# Editing a minibinder against coiled-coil domain-containing protein 134

The target is coiled-coil domain-containing protein 134 from *Schistocephalus solidus*.

Target sequence: MTNLSKCCFTCFILLQLLLPSCTQVNTLKYNQAMYKAKREEHFVHLMEIAQLDDTTTMIELVTRLIVQLLELLNLHRSALLKATLARPDMAPNDVGAAEAYAMVVENCPFLADLILRFPDSAREVLAPHRSQYNELIAWAFEFTRQSKFPSETDLKLLTLAEQELNLIPRPNTYVNPFADATKHRQLAELREFERRHGKQELRSKLRRPRLTPRTEL

Starting binder: MSLTEEVLEAAKEALRSGNFFDKLIPLMIALAKSKGLTPEELDEAFKEMFDIYKEYVERRRDDDDD

This is the structural model for those sequences.
Amino acid sequence: MTNLSKCCFTCFILLQLLLPSCTQVNTLKYNQAMYKAKREEHFVHLMEIAQLDDTTTMIELVTRLIVQLLELLNLHRSALLKATLARPDMAPNDVGAAEAYAMVVENCPFLADLILRFPDSAREVLAPHRSQYNELIAWAFEFTRQSKFPSETDLKLLTLAEQELNLIPRPNTYVNPFADATKHRQLAELREFERRHGKQELRSKLRRPRLTPRTEL
Amino acid sequence: MSLTEEVLEAAKEALRSGNFFDKLIPLMIALAKSKGLTPEELDEAFKEMFDIYKEYVERRRDDDDD
């Protein structure tokens, strides 16, 4: 019943609106503590997304989130390019440039996480505007890399995401560290599609061998 | 106006005030968990929240440019 779900949603949203915003208004300059705190917050978000029961809702959320992160990166790139000295290795003191700097630097590892965990969704988002998005990602990831805020793990995530999207060459040893999770989501999407479109659609999909052999069914 | 529409309008007003930009991603996750919206309604809500954030950021930057 949608009314019961909407009542629970209403209570949750009202609680979120009543909670005070926690901001770092007294911080003079963007720093490692702020970066690390945001990385931990994004990890919580990734776990909450992974726990969603409904795969269709999960994919819709992730797809929209990737679009919004790309638009966010483009919005703040514009501000950084307008700043006289937008250097990635030096967090600016100017309030407008400092915000844009933080948003680019802290959200690139989050975008890389989403690309690696949901590569089909990422490719779907990129496809209509591939040249523009490829250029934006390449700029943003390099800016973030040069900022020196990313950990070694974060740097690896950026590189793996670029390799997943074929923005840079993959080595022969390339492995997406979330490959098993990706396969599970692909199978769940197939099962959902089959439920929606009936046996005729199912039969056409089942004519192909499985991607992985199974000995236990 | 339905309860869901009233909550969405309150969320938009909070975002316009600037107090909730740090919570935009958690709001998107909360909307997804609600299951009270169709996929189209969910997508429109996400787009509206980001558009409000974008307008706030652009307006603030236009004021700073003056």

All structures and changes in binding described here are computed predictions, not measurements.

## Step 1: A30E + K47R

The binder's Ala30 rests against target Phe12, and its Lys47 grazes target Gln68. The edited binder is predicted to roughly match the running best, here the starting design, which stays.

Glu30 meets target Phe9 but sits near the like-charged Glu48, while Arg47 still only grazes Gln68. Any gain and cost may cancel.

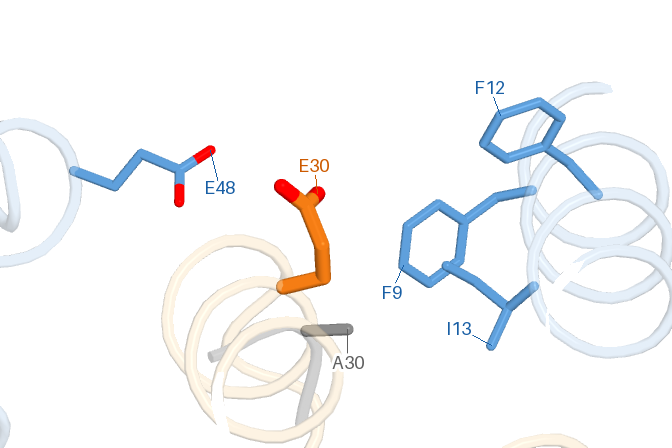
A30E beside target Phe9, Phe12, Ile13 and Glu48, with the old side chain gray, the new one orange and target residues blue. Only one of the repeated predictions is pictured each time, with dashes for its possible hydrogen bonds; some don't hold up in repeat predictions, and the text doesn't count them.

## Step 2: M28I + F50I

Binder Met28 lies against target Leu61, Arg64, Leu65 and Gln68, and Phe50 covers target Gln68, Glu71 and Leu72. With these edits, the binder is expected to bind far less readily, so both are dropped.

No reliable pose emerges. Short, branched isoleucines may fail to fill the space of a flexible chain and a broad ring.

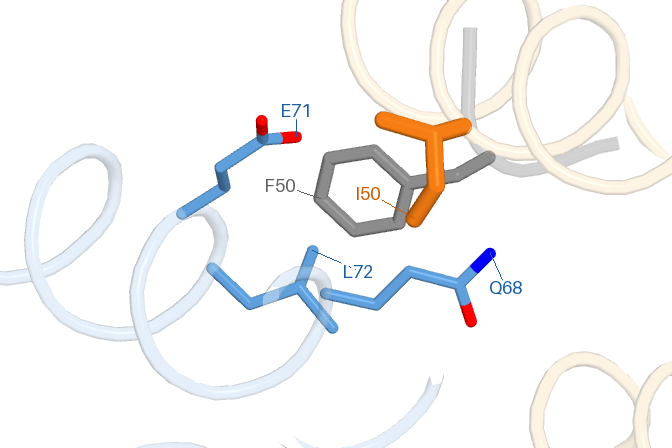
F50I with target Gln68, Glu71 and Leu72.

## Step 3: F50T + V57T

Binder Phe50 spans target Gln68, Glu71 and Leu72, while Val57 touches target Leu75. Think of this pair as a large predicted downgrade, and the running best stands.

Thr57 still touches Leu75. Thr50 hydrogen-bonds to Gln68 but reaches neither Glu71 nor Leu72, suggesting that a small polar group cannot replace the ring's coverage.

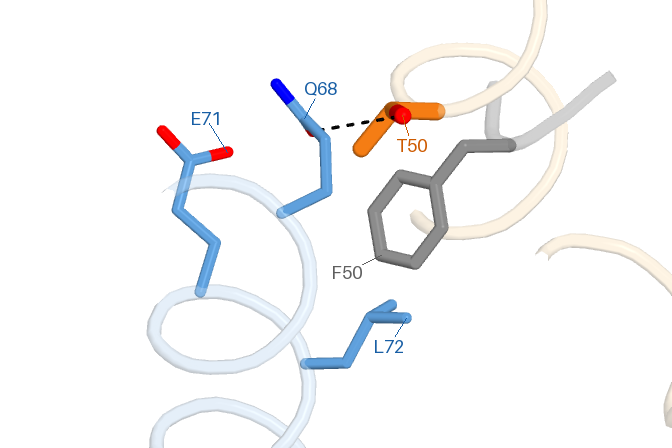
F50T with target Gln68, Glu71 and Leu72.

## Step 4: K23I + K33Q

Binder Lys23 brushes target Gln16, Leu19 and Pro20, and Lys33 brushes target Glu48 and Leu52. The edits leave predicted binding about the same and are not kept.

Ile23 picks up target Leu17 as binder Phe20 lets go of it, and Gln33 stays peripheral. Trading one hydrophobic contact for another probably gains little.

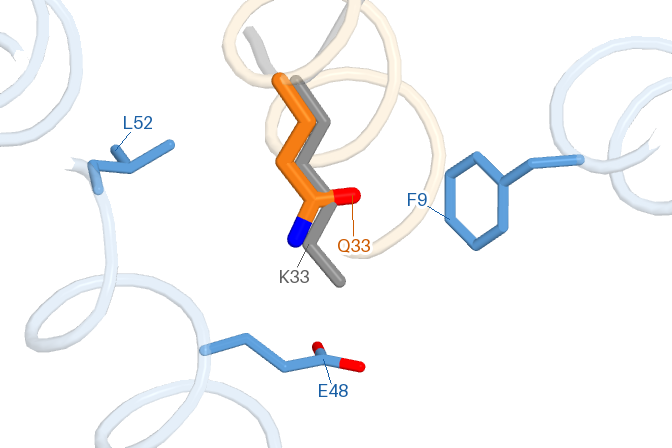
K33Q with target Phe9, Glu48 and Leu52.

## Step 5: A11E + K33E

Binder Ala11 has only glancing contact with target Leu17, as Lys33 does with target Glu48 and Leu52. The variant is predicted to fall far short of the running best and is discarded.

There is no dependable pose to interpret. Plausibly, Glu33 repels target Glu48, or Glu11 puts a charge where the binder needs a small nonpolar group.

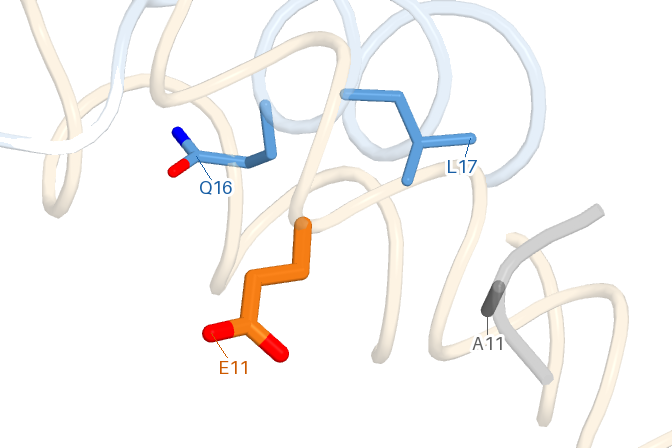
A11E near target Gln16 and Leu17, with the variant laid onto the earlier design's pose.

## Step 6: F50L + R61K

Binder Phe50 covers target Gln68, Glu71 and Leu72. Binder Arg61 hydrogen-bonds to target His76, touches Ala79 and forms a salt bridge with Glu99. The edited binder is expected to bind less readily, so the running best holds.

The pose shifts, Leu50 misses Leu72, and Lys61 finds no lasting partner. Lysine keeps the charge, but probably cannot bridge several residues as arginine's broad tip does.

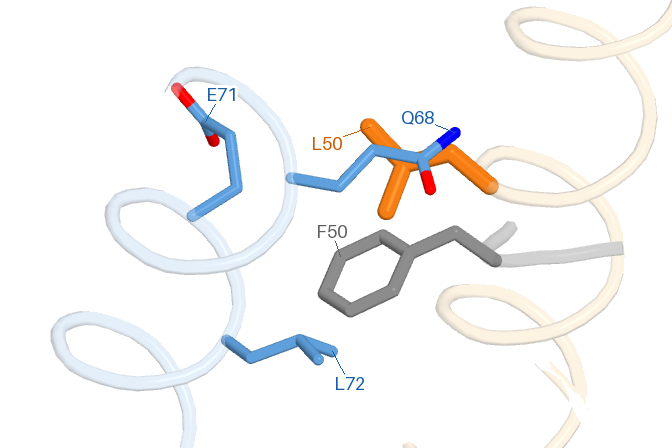
F50L with target Gln68, Glu71 and Leu72.

## Step 7: F50L + Y53K

Binder Phe50 and Tyr53 both lean on target Leu72, and Tyr53 also hydrogen-bonds to target His76. Count these edits as a severe downgrade in predicted binding; neither is kept.

Leu50 touches only target Gln68, while Lys53 retains Leu72 but loses the His76 bond. Removing neighboring rings likely leaves this largely hydrophobic patch poorly covered.

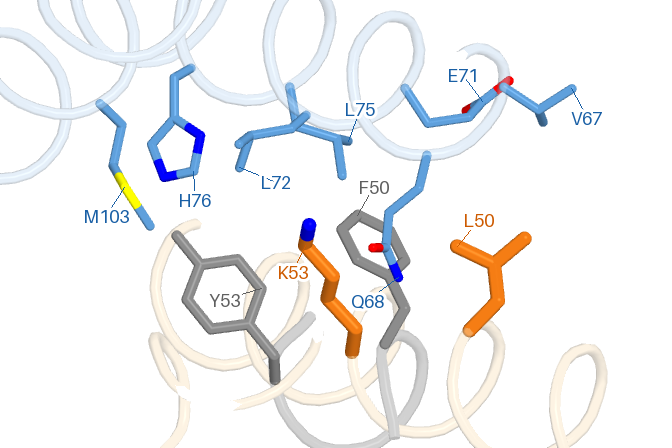
Y53K + F50L near target Gln68, Glu71, Leu72, Leu75 and His76.

## Step 8: K35Y + V57I

Binder Lys35 forms a salt bridge with target Asp53, and Val57 touches target Leu75. The changes make little difference to modelled binding, and the running best stays.

Ile57 preserves the Leu75 contact, while Tyr35 only skims target Met1 and Asp53. That loop salt bridge appears dispensable.

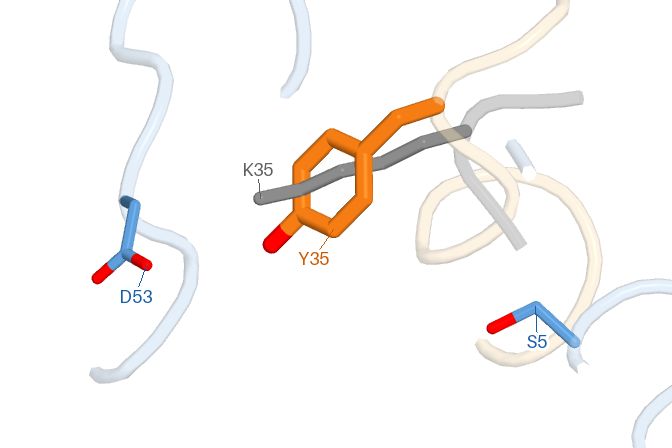
K35Y with target Ser5 and Asp53.

## Step 9: A30I + R61Y

Binder Ala30 touches target Phe12, and Arg61 engages target His76, Ala79 and Glu99. The variant is predicted to stand about level with the running best and does not replace it.

In a shifted pose, Ile30 just brushes target Leu14. Tyr61 keeps the His76 hydrogen bond and lies against His76, Ala79 and Gly96, which may offset the lost Glu99 salt bridge.

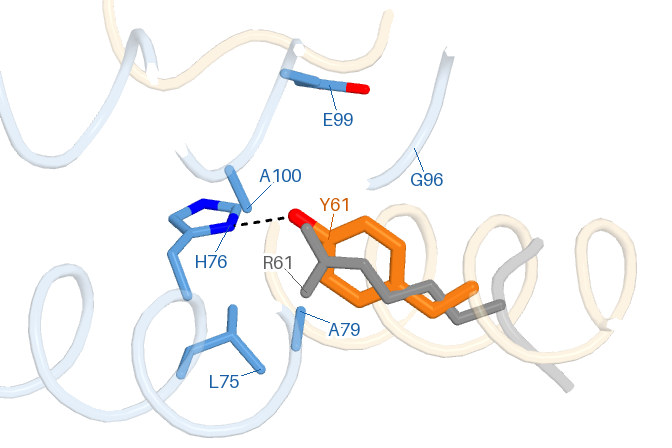
R61Y near target His76, Ala79, Gly96 and Glu99.

## Step 10: L3H + F46E

Binder Leu3 grazes target Thr10. Binder Phe46 rests on target Leu61 and Arg64, with a backbone hydrogen bond to Gln68. The binder is now expected to bind less readily, and the edits are set aside.

His3 hydrogen-bonds to Thr10 and Glu46 pairs with Arg64, but position 46 loses Leu61 and Gln68. The new polar contacts seemingly do not repay the lost packing.

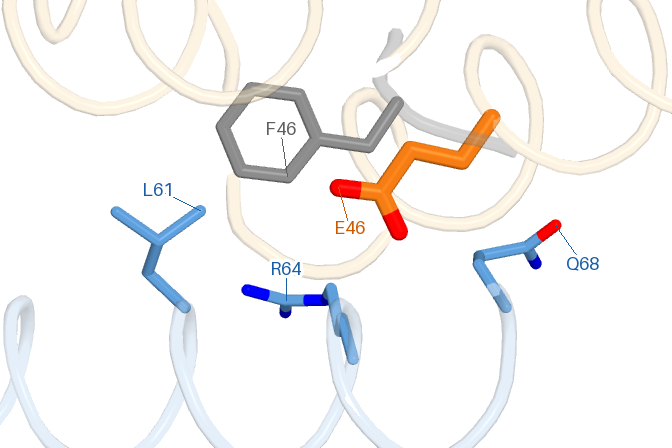
F46E with target Leu61, Arg64 and Gln68.

## Step 11: F20D + M28Q

Binder Phe20 touches target Leu17, while Met28 lies along target Leu61, Arg64, Leu65 and Gln68. Think of the pair as a predicted upgrade, and it becomes the running best.

Gln28 hydrogen-bonds to Gln68, and Asp20 has no stable partner. The pose shifts, bringing binder Phe21 onto target Leu69 and Leu72 as contacts with target Phe9 and Phe12 fall away. Better seating on the target's helices may explain the gain, though neither edit can be credited alone.

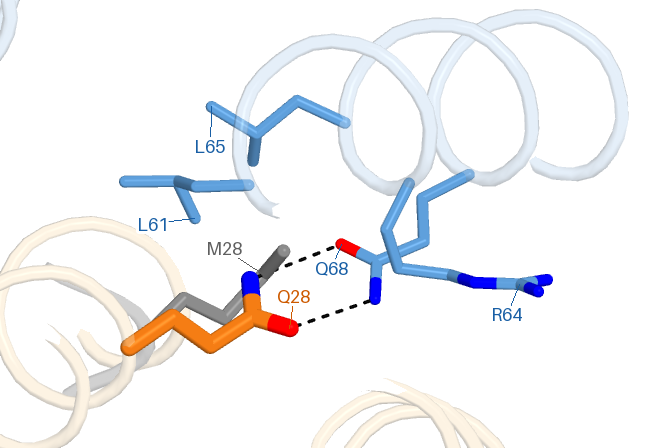
M28Q with target Leu61, Arg64, Leu65 and Gln68.

## Step 12: A30E + K54R

Binder Ala30 now has no persistent target contact, and Lys54 forms a salt bridge with target Glu71. These edits improve predicted binding and are carried forward.

Glu30 also stays clear of the target, while Arg54 trades the salt bridge for packing against target Leu75. Binder Asp20 gains a salt bridge with target Lys38. These changes may help, but A30E's showing in step 1, in another background, cannot settle which edit matters.

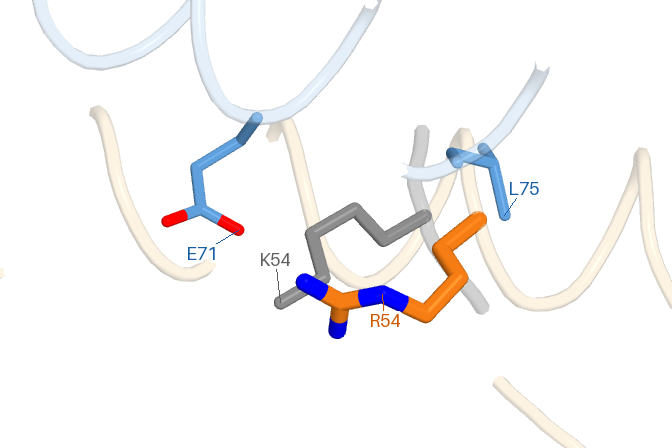
K54R with target Glu71 and Leu75.

## Step 13: Q28I + R61M

Binder Gln28 hydrogen-bonds to target Gln68. Binder Arg61 touches target Ala79 and hydrogen-bonds to His76 and the Gly96 backbone. The variant is predicted to underperform the running best and is not adopted.

The pose moves, with Ile28 on target Leu61 and Met61 on target Ser78, Ala79 and Lys82, also bonding to Lys82 through backbone. Neither new side chain can replace the original hydrogen bonds, a likely cost.

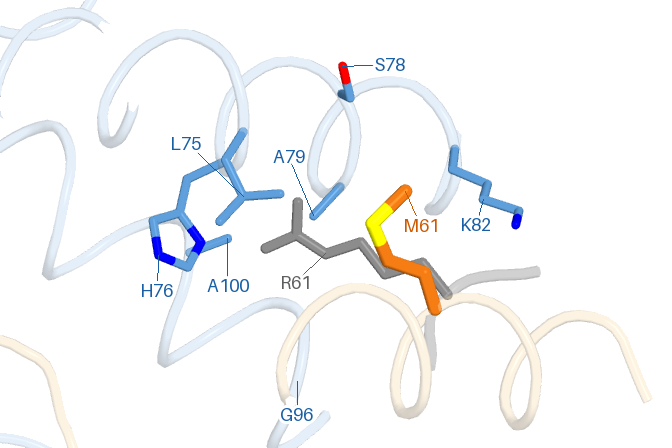
R61M near target His76, Ser78, Ala79, Lys82 and Gly96.

## Step 14: I25M + F46R

Binder Ile25 nestles against target His45 and Phe110, and Phe46 against target Leu61, Arg64 and Gln68. With these edits, the binder is expected to bind much less readily, so both are dropped.

No trustworthy pose results. Arg46 would put a positive charge beside Arg64 and remove the ring from Leu61, though Met25 may also fit poorly.

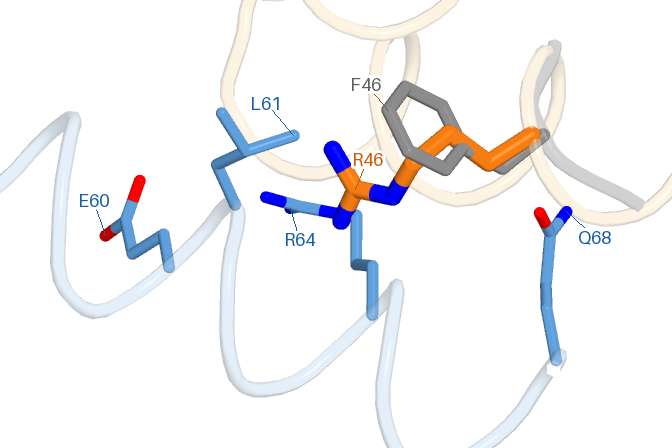
F46R near target Glu60, Leu61, Arg64 and Gln68, with the variant laid onto the earlier design's pose.

## Step 15: N19G + K35G

In the binder's loops, Asn19 hydrogen-bonds to target Glu99, and Lys35 touches and forms a salt bridge with target Asp54. This pair is a steep predicted downgrade, leaving the running best unchanged.

The binder adopts a different pose, with neither glycine holding a contact. Since tyrosine was tolerated at position 35, the lost Asn19 bond or looser loops seem likelier causes than the lost charge.

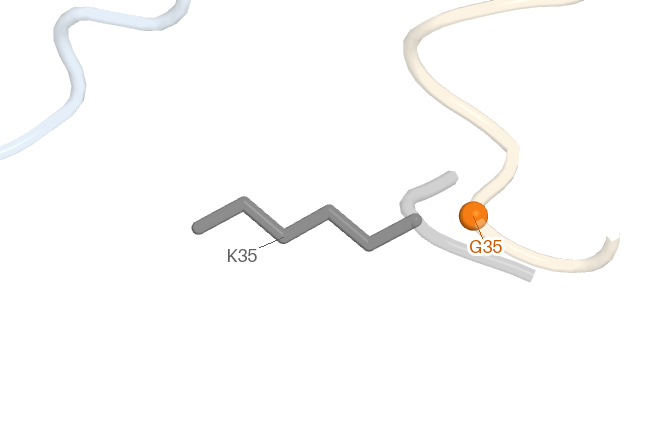
K35G, with the old binder laid onto the new pose and no target residue close enough to draw.

## Step 16: D22S + K23A

Binder Asp22 forms a salt bridge with target Lys38 and a hydrogen bond with His42, but crowds the like-charged Glu41. Binder Lys23 has no regular partner. The edits make the binder bind better in the prediction, and both are kept.

Ser22 hydrogen-bonds to target Glu41 and His45, while Ala23 just brushes Glu41. Turning a repulsion into a hydrogen bond plausibly helps, even as binder Lys35 loses target Asp54.

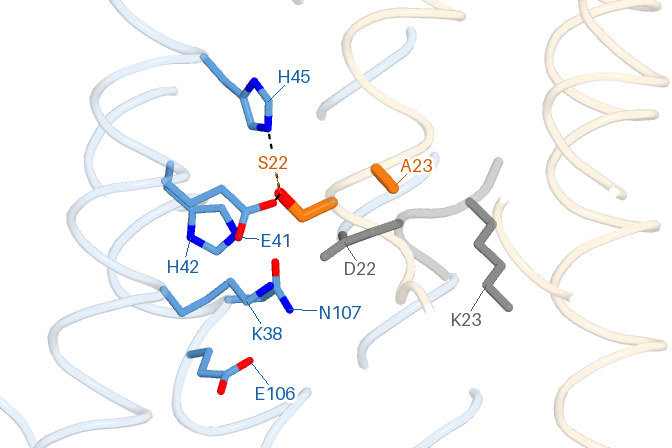
D22S + K23A near target Lys38, Glu41, His42 and His45.

## The resulting design

The best design overall carries F20D + D22S + K23A + M28Q + A30E + K54R. It is predicted to bind far better than the starting binder, with a confidently modelled interface.

Final binder: MSLTEEVLEAAKEALRSGNDFSALIPLQIELAKSKGLTPEELDEAFKEMFDIYREYVERRRDDDDD

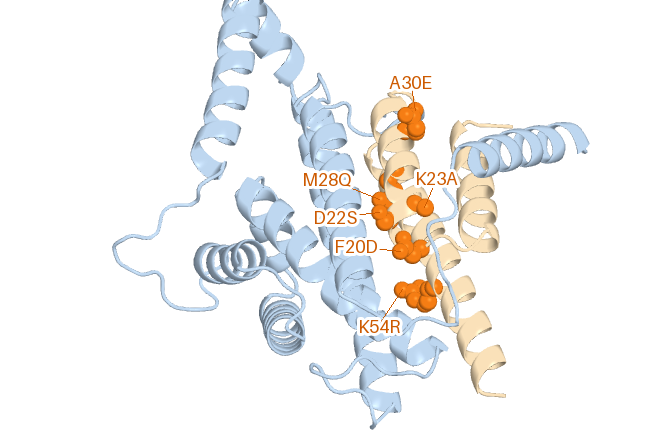
The whole final complex, with the target pale blue, the binder pale orange and side chains that differ from the start as orange spheres.

## What this target wants

The predictions favor aromatic rings along the target surface from Leu61 to His76. Binder Phe46 covers Leu61 and Arg64, Phe50 covers Gln68, Glu71 and Leu72, and Tyr53 reaches Leu72, Leu75 and His76. Binder Phe21 adds packing on Leu69 and Leu72, and Ile25 and Ile29 supply nonpolar contacts to target Phe110 and Ile49, respectively.

Around this core, they favor well-placed polar groups: binder Ser22 toward target Glu41 and His45, Gln28 toward Gln68, and arginine or tyrosine at binder position 61 to hydrogen-bond with His76. Salt bridges join binder Asp20 to target Lys38, Asp43 to Arg64, and Arg60 and Arg61 to Glu99.

They disfavor smaller or charged replacements for the rings at binder positions 46, 50 and 53, isoleucine at 28, glycines at 19 and 35 together, and glutamates at 11 and 33 together. Because every edit came paired with another, preferences at single positions remain inferences.